Client: My target is L-threonylcarbamoyladenylate synthase from Candidatus Acetothermia bacterium: MGAYIDLVQSMNVTGSEEEMQVLKESDERVYEALNLLLEMGGTLIFPTDTVYGIGGSPWDERALSLVSRLKGRDASQPFTLHLASLAAIEKFARLNEESRRALERFLPGQFTFILPATDAAPRASVLDGKVGIRVPSNPFFQSIMRKLDRPLFGTSVNRSGEEPLASIDMMIEQFSGVDLLIEGDTVAGVPSTIIDLTVDPPRALRGEIPEGL

My starting design is a 70-residue minibinder: GTRDFRLSGLTAKQLRRFHKAYKKRLSDAPYLRPRVNEDSSFNVYFDVPEGWPLENVVPPDLLPHAEELQ

Predicted structure:
């Protein structure tokens, strides 16, 4: 009998070193497993307050390449940065008084804000001098990721042009090259609203401009 | 070819040390694939080029944790 964690059903146990490891976000082992994964290089599927994301360290070239291949996605498309706090944003995005007020009012939350990028922003997340920023409100981000304090690149878990997956079983089946899946309880299943804050007035690229913006 | 191995029951500190050694010797090698055990230790899977002594890749104190996979 193997010494593998999250024992699989006995009748269909297969080479576990090749399968995605699944941990609930409440599992006490998640922090160190994720910390090591990001240090060593690797990919994960993670819960957000909108849909599940797939990604890794935004400087991990192998992770970026794998995710692009699994999604069938144009390599020139930038990956959104997922951060755990507003304080982390200023490292990667330039803020003025107006954009700062918007971020403080609507984040953490179900928004992706497009902002001018700083020189510290990962190249894979920058297009035309701009970076997309998410600060999800769900427990995974506001507990584990806040303690870890490292950015994730991320995009929805789906093949390009298809609906985001909500089923863990489908994710395991379609994205088997991923190392770790963190299962969350509070994924809404509705994509984020995308707001371009690099223009005045702000422009909605997906969804609607929220009241008070 | 390559030969496949597992290190079992590593602490996080031991895994970081192995990763540094592995990357130094095999900088273009595939990802190390760690898996966390119920006791919070780690197993990690890797391969070694045919003909290489394992001790060129694995630090001496971690050799007892190593097992070749068939």
């Amino acid at each position: 009998m193997g010494a593998y964690i999250d024992l699989v059903q006995s009748m269909n146990v297969t080479g576990s070193e090749e399968e995605m490891q699944v941990l609930k976000e409440s599992d006490e082992r998640v922090y160190e497993a994720l910390n090591l994964l990001l240090e060593m290089g690797g990919t994960l599927i993670f819960p957000t307050d909108t849909v599940y994301g797939i990604g890794g360290s935004p400087w991990d070239e192998r992770a970026l390449s794998l995710v692009s291949r699994l999604k069938g996605r144009d390599a020139s498309q930038p990956f959104t940065l997922h951060l755990a706090s507003l304080a982390a944003i200023e490292k990667f995005a330039r803020l003025n008084e107006e954009s700062r007020r918007a971020l403080e009012r609507f984040l953490p939350g179900q928004f992706t804000f497009i902002l001018p990028a700083t020189d510290a922003a990962p190249r894979a997340s920058v297009l035309d001098g701009k970076v997309g920023i998410r600060v999800p409100s769900n427990p995974f981000f506001q507990s584990i990721m806040r303690k870890l304090d490292r950015p994730l690149f991320g995009t929805s878990v789906n093949r390009s042009g298809e609906e985001p997956l909500a089923s863990i079983d489908m994710m395991i089946e379609q994205f088997s090259g991923v190392d770790l899946l963190i299962e969350g309880d509070t994924v809404a299943g509705v994509p984020s609203t995308i707001i371009d804050l690099t223009v005045d007035p702000p422009r909605a690229l997906r969804g609607e401009i929220p009241e008070g913006l | 070819g390559t030969r496949d191995f597992r290190l079992s029951g590593l602490t996080a500190k031991q895994l970081r040390r192995f990763h540094k050694a592995y990357k130094k010797r095999l900088s273009d090698a595939p990802y190390l694939r760690p898996r966390v055990n119920e006791d919070s230790s780690f197993n990690v899977y890797f391969d070694v080029p045919e003909g290489w002594p394992l001790e060129n890749v694995v630090p001496p104190d971690l050799l007892p944790h190593a097992e070749e996979l068939q």

Where does it sit?

Consultant: Against a helical stretch of the target, where hydrophobic Ala33, Leu36 and Met40 lie among charged Arg29, Glu32 and Glu39. The site extends to a target strand bearing Gln21 and Leu23, and to a polar rim including Glu18, Asp60, Arg62 and Asp179. Every structure and binding effect here is computed, not measured.

Client: Give me a call on R35W+S40W: keep, cut, or indifferent?

Consultant: Cut; predicted binding worsens. In the binder's second strand, Trp35 still rests against target Gln21 but loses the arginine's hydrogen bond to the target's Glu19 backbone. In the third strand, Trp40 reaches target Glu28 and Arg29, where serine only grazed Arg29. The pose shifts, and neither change can be blamed separately.

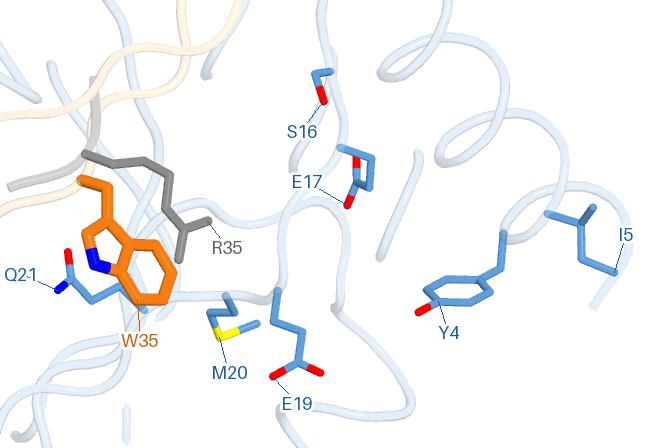
R35W near target Glu19 and Gln21, with the old side chain gray, the new one orange and target residues blue. These views use one predicted model apiece and draw its polar contacts as dashes; the text goes by what most predictions agree on, which may be fewer bonds.

Client: Does Y45K improve predicted binding, or is it a liability?

Consultant: It's a severe predicted liability, leaving no reliable placement for the binder. Tyr45, in its third strand, only brushes target Glu17, so the contacts don't explain this. The ring may support the binder's own fold.

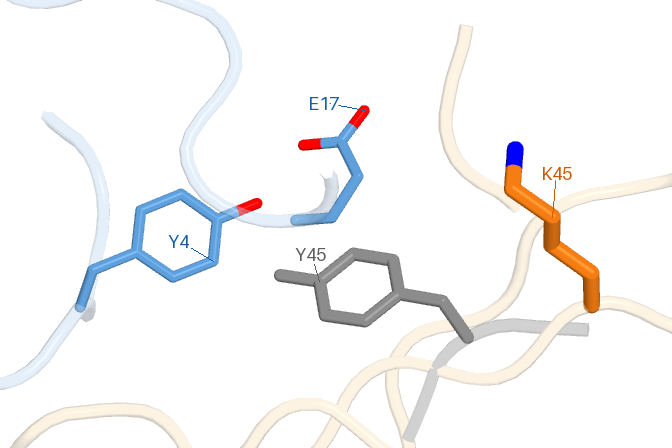
Y45K laid onto the earlier pose, near target Tyr4 and Glu17.

Client: Assume Y31N were introduced. Is binding predicted to drop?

Consultant: No, it's predicted to rise, and this becomes the incumbent, the design that further changes build on. The binder's loop Tyr31 lies against target Gly41, Gly42 and Arg62 and hydrogen-bonds to Asp60 and nearby backbone. In a shifted pose, Asn31 meets target Met40 and Gly41 and bonds to the Gly41 backbone. A compact amide probably suits this turn better.

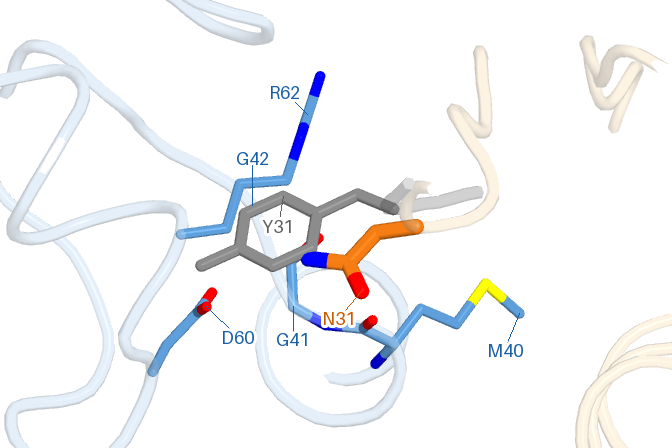
Y31N near target Met40, Gly41 and Arg62, with the old binder laid onto the new pose.

Client: Keep, cut, or indifferent on L15V+R16H?

Consultant: Cut; modelled binding weakens. Both sit in the binder's first helix. Val15 retains target Met40 and adds Leu36, while His16 offers a hydrogen bond to target Glu39 in place of arginine's salt bridges to Glu32 and Glu39. Losing the charge is a plausible cause, though this trial doesn't isolate it.

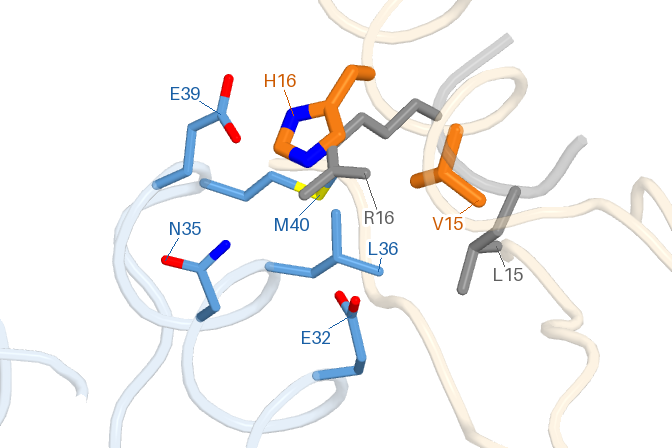
L15V+R16H beside target Glu32, Leu36, Glu39 and Met40.

Client: Is N31Y+V36E an improvement or a liability?

Consultant: A major predicted liability, with no trustworthy pose. Restoring the binder's Tyr31 makes this the starting design plus V36E, which points to the glutamate. The binder's second-strand Val36 nestles among target Leu23, Arg29 and Ala33, where burying a carboxylate is probably costly.

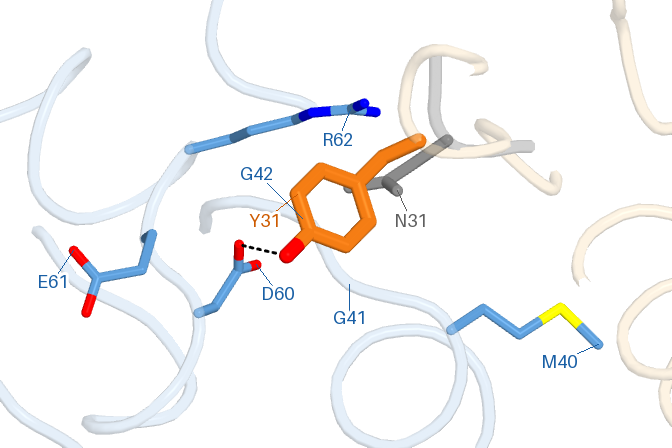
N31Y near target Met40, Gly41, Asp60 and Arg62.

Client: Suppose N37Q goes in. Is binding expected to fall?

Consultant: Yes, it's expected to fall sharply, and the binder's placement becomes uncertain. Its second-strand Asn37 makes a backbone hydrogen bond to target Arg29. Glutamine could in principle do the same, so that contact doesn't account for the loss.

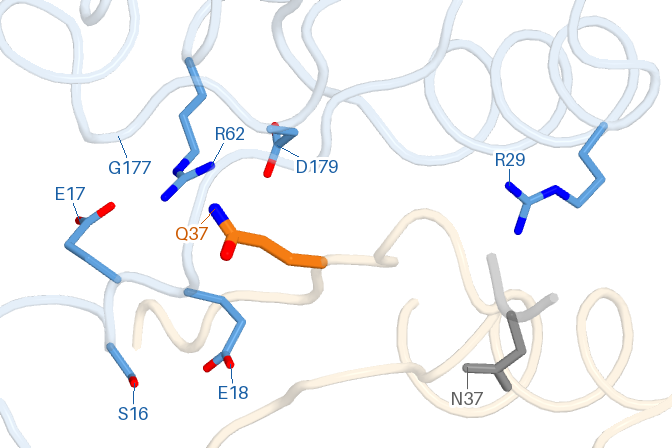
N37Q laid onto the earlier pose, with target Glu18, Arg29 and Asp179.

Client: What's your call on S27P+F42Y?

Consultant: Keep; predicted binding improves, and both join the incumbent. In the binder's third strand, Tyr42 preserves phenylalanine's packing against target Glu32, Ala33 and Leu36, adding hydrogen bonds to Glu32 and the Ala33 backbone. The binder's loop Pro27 skims target Tyr4, where serine had no stable partner. The pose shifts, and binder Arg16 loses its bridge to target Glu32. The hydroxyl is an appealing explanation, but the credit belongs to the pair.

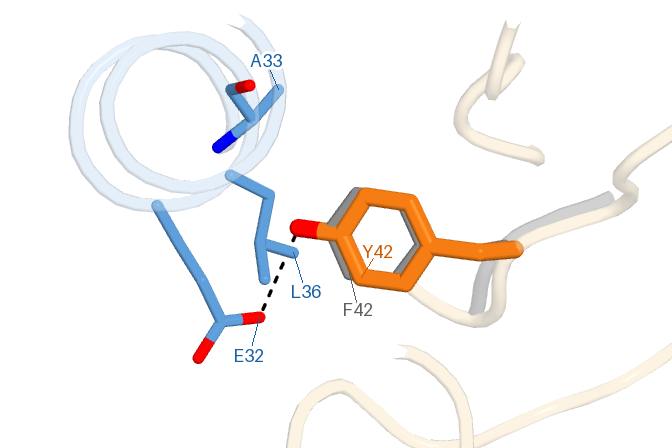
F42Y against target Glu32, Ala33 and Leu36.

Client: Does L32P help, or is it a liability?

Consultant: It improves computed binding and is carried forward. Proline in this binder loop touches target Met40 less than leucine does, but contacts appear elsewhere: binder Leu15 with target Leu36, binder Asn31 with the target's Met40 backbone, and binder Arg35 with target Asp179. Proline restricts the backbone, so it may hold its neighbours in a useful shape.

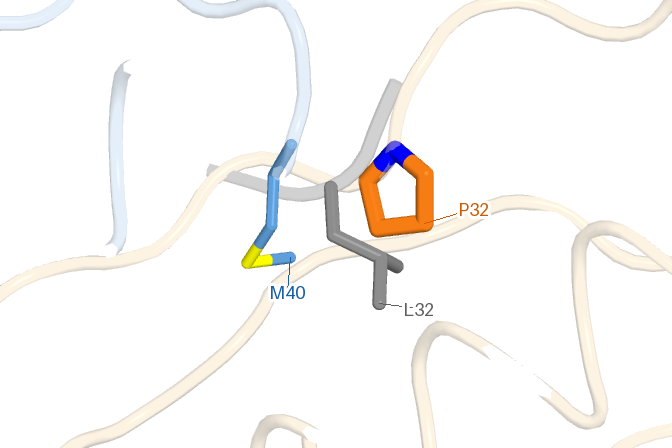
L32P beside target Met40.

Client: Assume R16E were introduced. Does predicted binding drop?

Consultant: Yes, it's predicted to drop. The binder's helical Arg16 forms a salt bridge with target Glu39. Glutamate still touches target Leu36 but puts a negative charge beside Glu39, presumably turning attraction into repulsion.

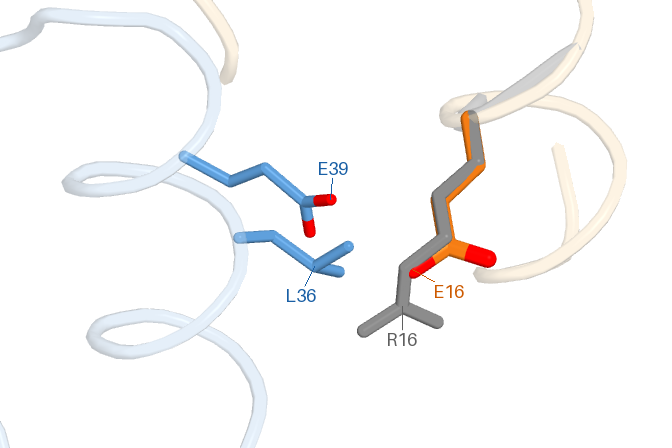
R16E near target Leu36 and Glu39, with the old binder laid onto the new pose.

Client: Give me a call on N31W.

Consultant: Cut; predicted binding is far worse. The incumbent's Asn31 hydrogen-bonds to target Asp60 and the backbone of Met40 and Gly41. Tryptophan trades those bonds for contact with target Arg62, and binder Asp28 loses its backbone bond to that arginine. With tyrosine also behind asparagine, this loop position seems to prefer a small polar group.

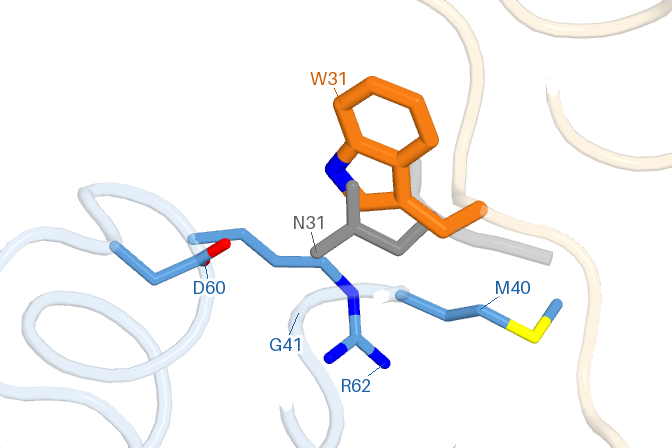
N31W among target Met40, Gly41, Asp60 and Arg62.

Client: Is R16Y a gain or a liability?

Consultant: A liability, by prediction. Tyrosine on the binder's helix leans against target Glu39, but without arginine's salt bridge or its contact with target Leu36. Since a neutral replacement also falls short, the positive charge itself probably matters.

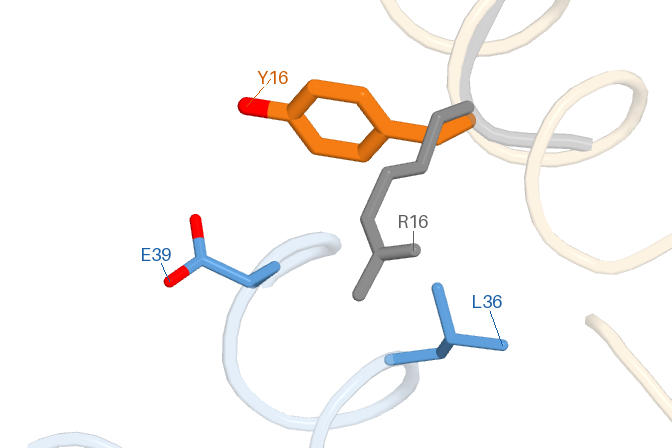
R16Y near target Leu36 and Glu39, with the old binder laid onto the new pose.

Client: With R16E+R33D, is binding predicted to drop?

Consultant: Yes, steeply, and no dependable pose is predicted. R16E alone does less harm, so R33D appears to add to the damage. The incumbent's second-strand Arg33 makes only glancing contact with target Glu18 and Asp179, but aspartate there would probably be repelled by both.

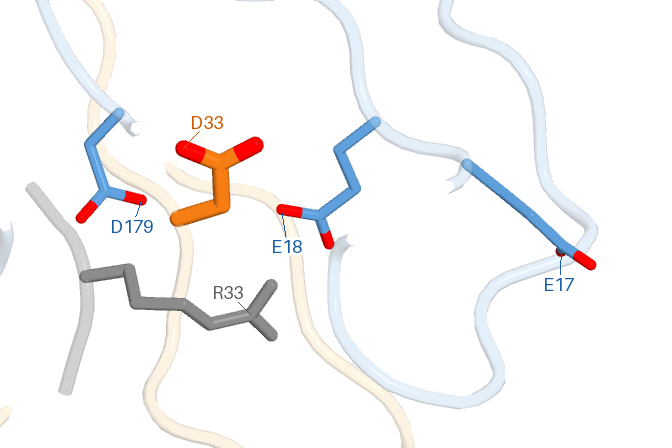
R33D near target Glu17, Glu18 and Asp179.

Client: Keep, cut, or indifferent on Q70I?

Consultant: Indifferent; predicted binding is about flat, so the incumbent stays. The binder's last residue has no lasting contact with the target in either form. A salt bridge appears between binder Arg33 and target Glu18, without evident benefit.

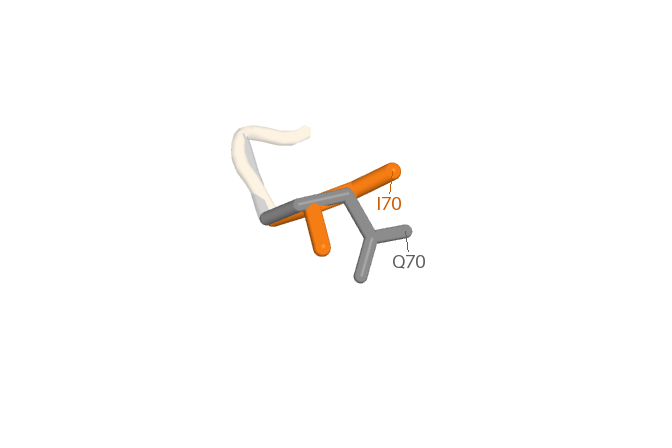
Q70I, with the old binder laid onto the new pose and no target residue close enough to draw.

Client: Does Y42R+Y45K improve things, or is it a liability?

Consultant: It's a large predicted liability, with no credible placement. Arginine removes the binder's ring from target Glu32, Ala33 and Leu36. However, Y45K alone unsettles the starting design, despite making little target contact as tyrosine, so the arginine's share is unknown.

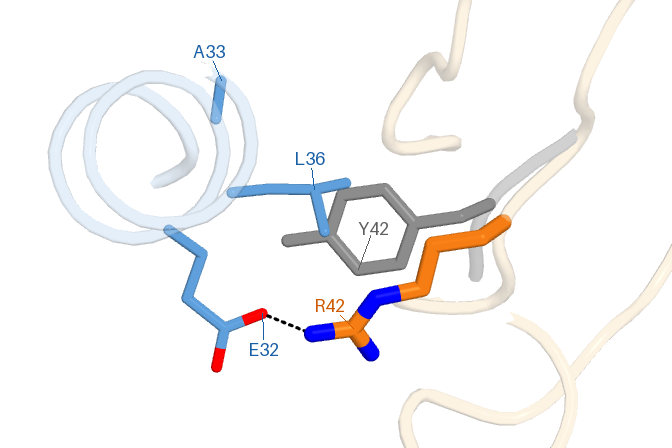
Y42R beside target Glu32, Ala33 and Leu36.

Client: Assume Y42V instead. Is a drop predicted?

Consultant: Yes, a large drop is predicted. The binder's Val42 reaches only target Leu36, giving up the packing and hydrogen bonds with Glu32 and Ala33. Binder Ala12 and Arg16 also lose target Leu36. Valine seems too short to cover a surface that phenylalanine and tyrosine both span.

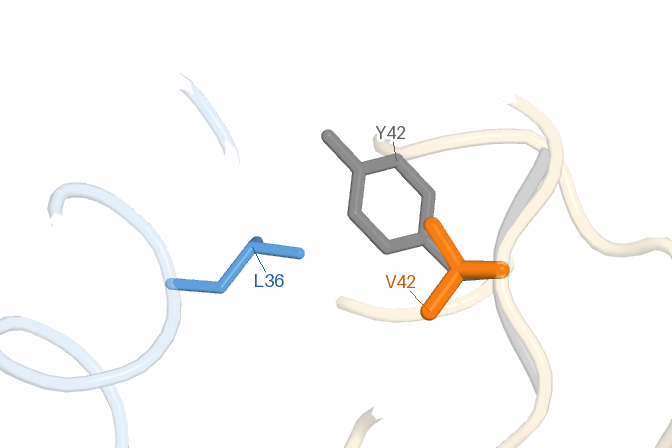
Y42V near target Leu36, with the old binder laid onto the new pose.

Client: Your call on P32V+V36W?

Consultant: Cut; modelled binding worsens greatly. Binder Val32 sits more fully against target Met40. Binder Trp36 keeps the backbone bond to target Gln21 but leaves Leu23 and Arg29 for Leu37 and Leu180, while binder Tyr42 loses its hydrogen bond to target Glu32. Excess bulk, a looser loop or both could be responsible.

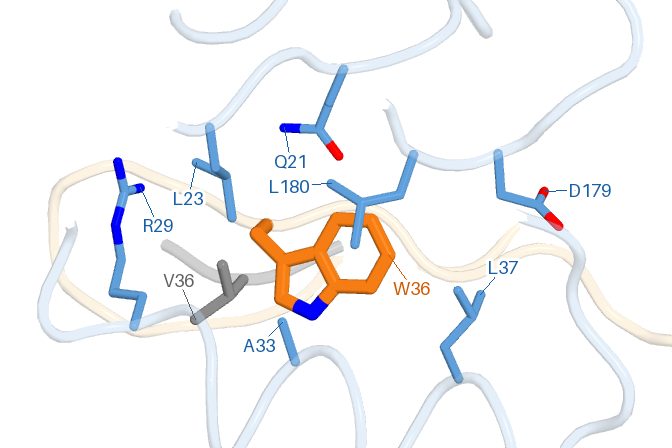
V36W among target Gln21, Leu23, Ala33, Leu37 and Leu180.

Client: Does A12L improve predicted binding, or is it a liability?

Consultant: It's a serious predicted liability. Ala12, in the binder's first helix, fits closely against target Glu32 and Leu36, whereas leucine hardly meets them. The pose shifts, and binder Arg16 and Pro34 lose target Leu36 and Leu37 respectively. The larger side chain probably pushes the helices apart.

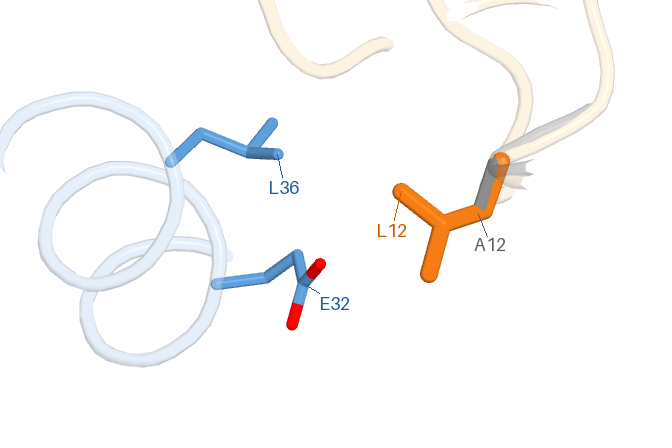
A12L near target Glu32 and Leu36, with the old binder laid onto the new pose.

Client: Which design comes out best?

Consultant: The one carrying S27P+Y31N+L32P+F42Y, with a confidently modelled interface and far better predicted binding than the start: GTRDFRLSGLTAKQLRRFHKAYKKRLPDAPNPRPRVNEDSSYNVYFDVPEGWPLENVVPPDLLPHAEELQ

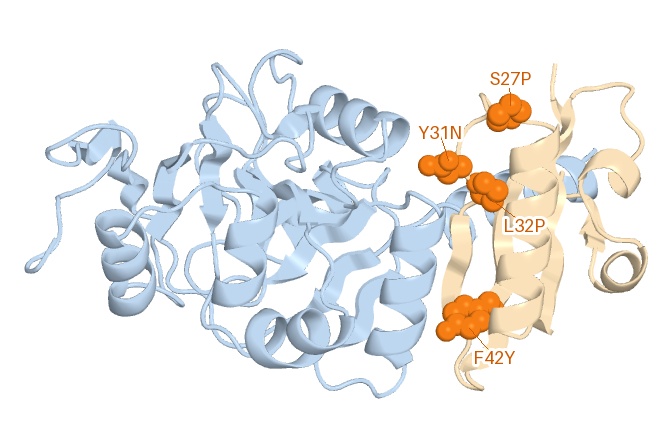
The final complex, with the target pale blue, the binder pale orange and side chains that differ from the start as orange spheres.

Client: So what does this target want from a binder?

Consultant: The predictions favor a close fit along the target helix from Glu32 to Met40. On the binder, that means tiny Ala12, an aromatic ring at 42, with tyrosine in the best design, and positive Arg16 facing target Glu39. Binder Leu15, His19 and Pro34 cover target Met40, though none is tested alone.

In the binder's second strand, they favor compact, hydrophobic Val36 and retaining Asn37, whose backbones bond to target Gln21 and Arg29 respectively. Binder Arg35 pairs with target Asp179. In the preceding binder loop, they favor small, polar Asn31 for hydrogen bonding, followed by Pro32.

They disfavor acids at binder positions 16, 33 and 36, bulk at 12 and 31, and possibly 36, and shrinking 42 to valine. They also favor leaving binder Tyr45 in place, even though it has almost no contact with the target.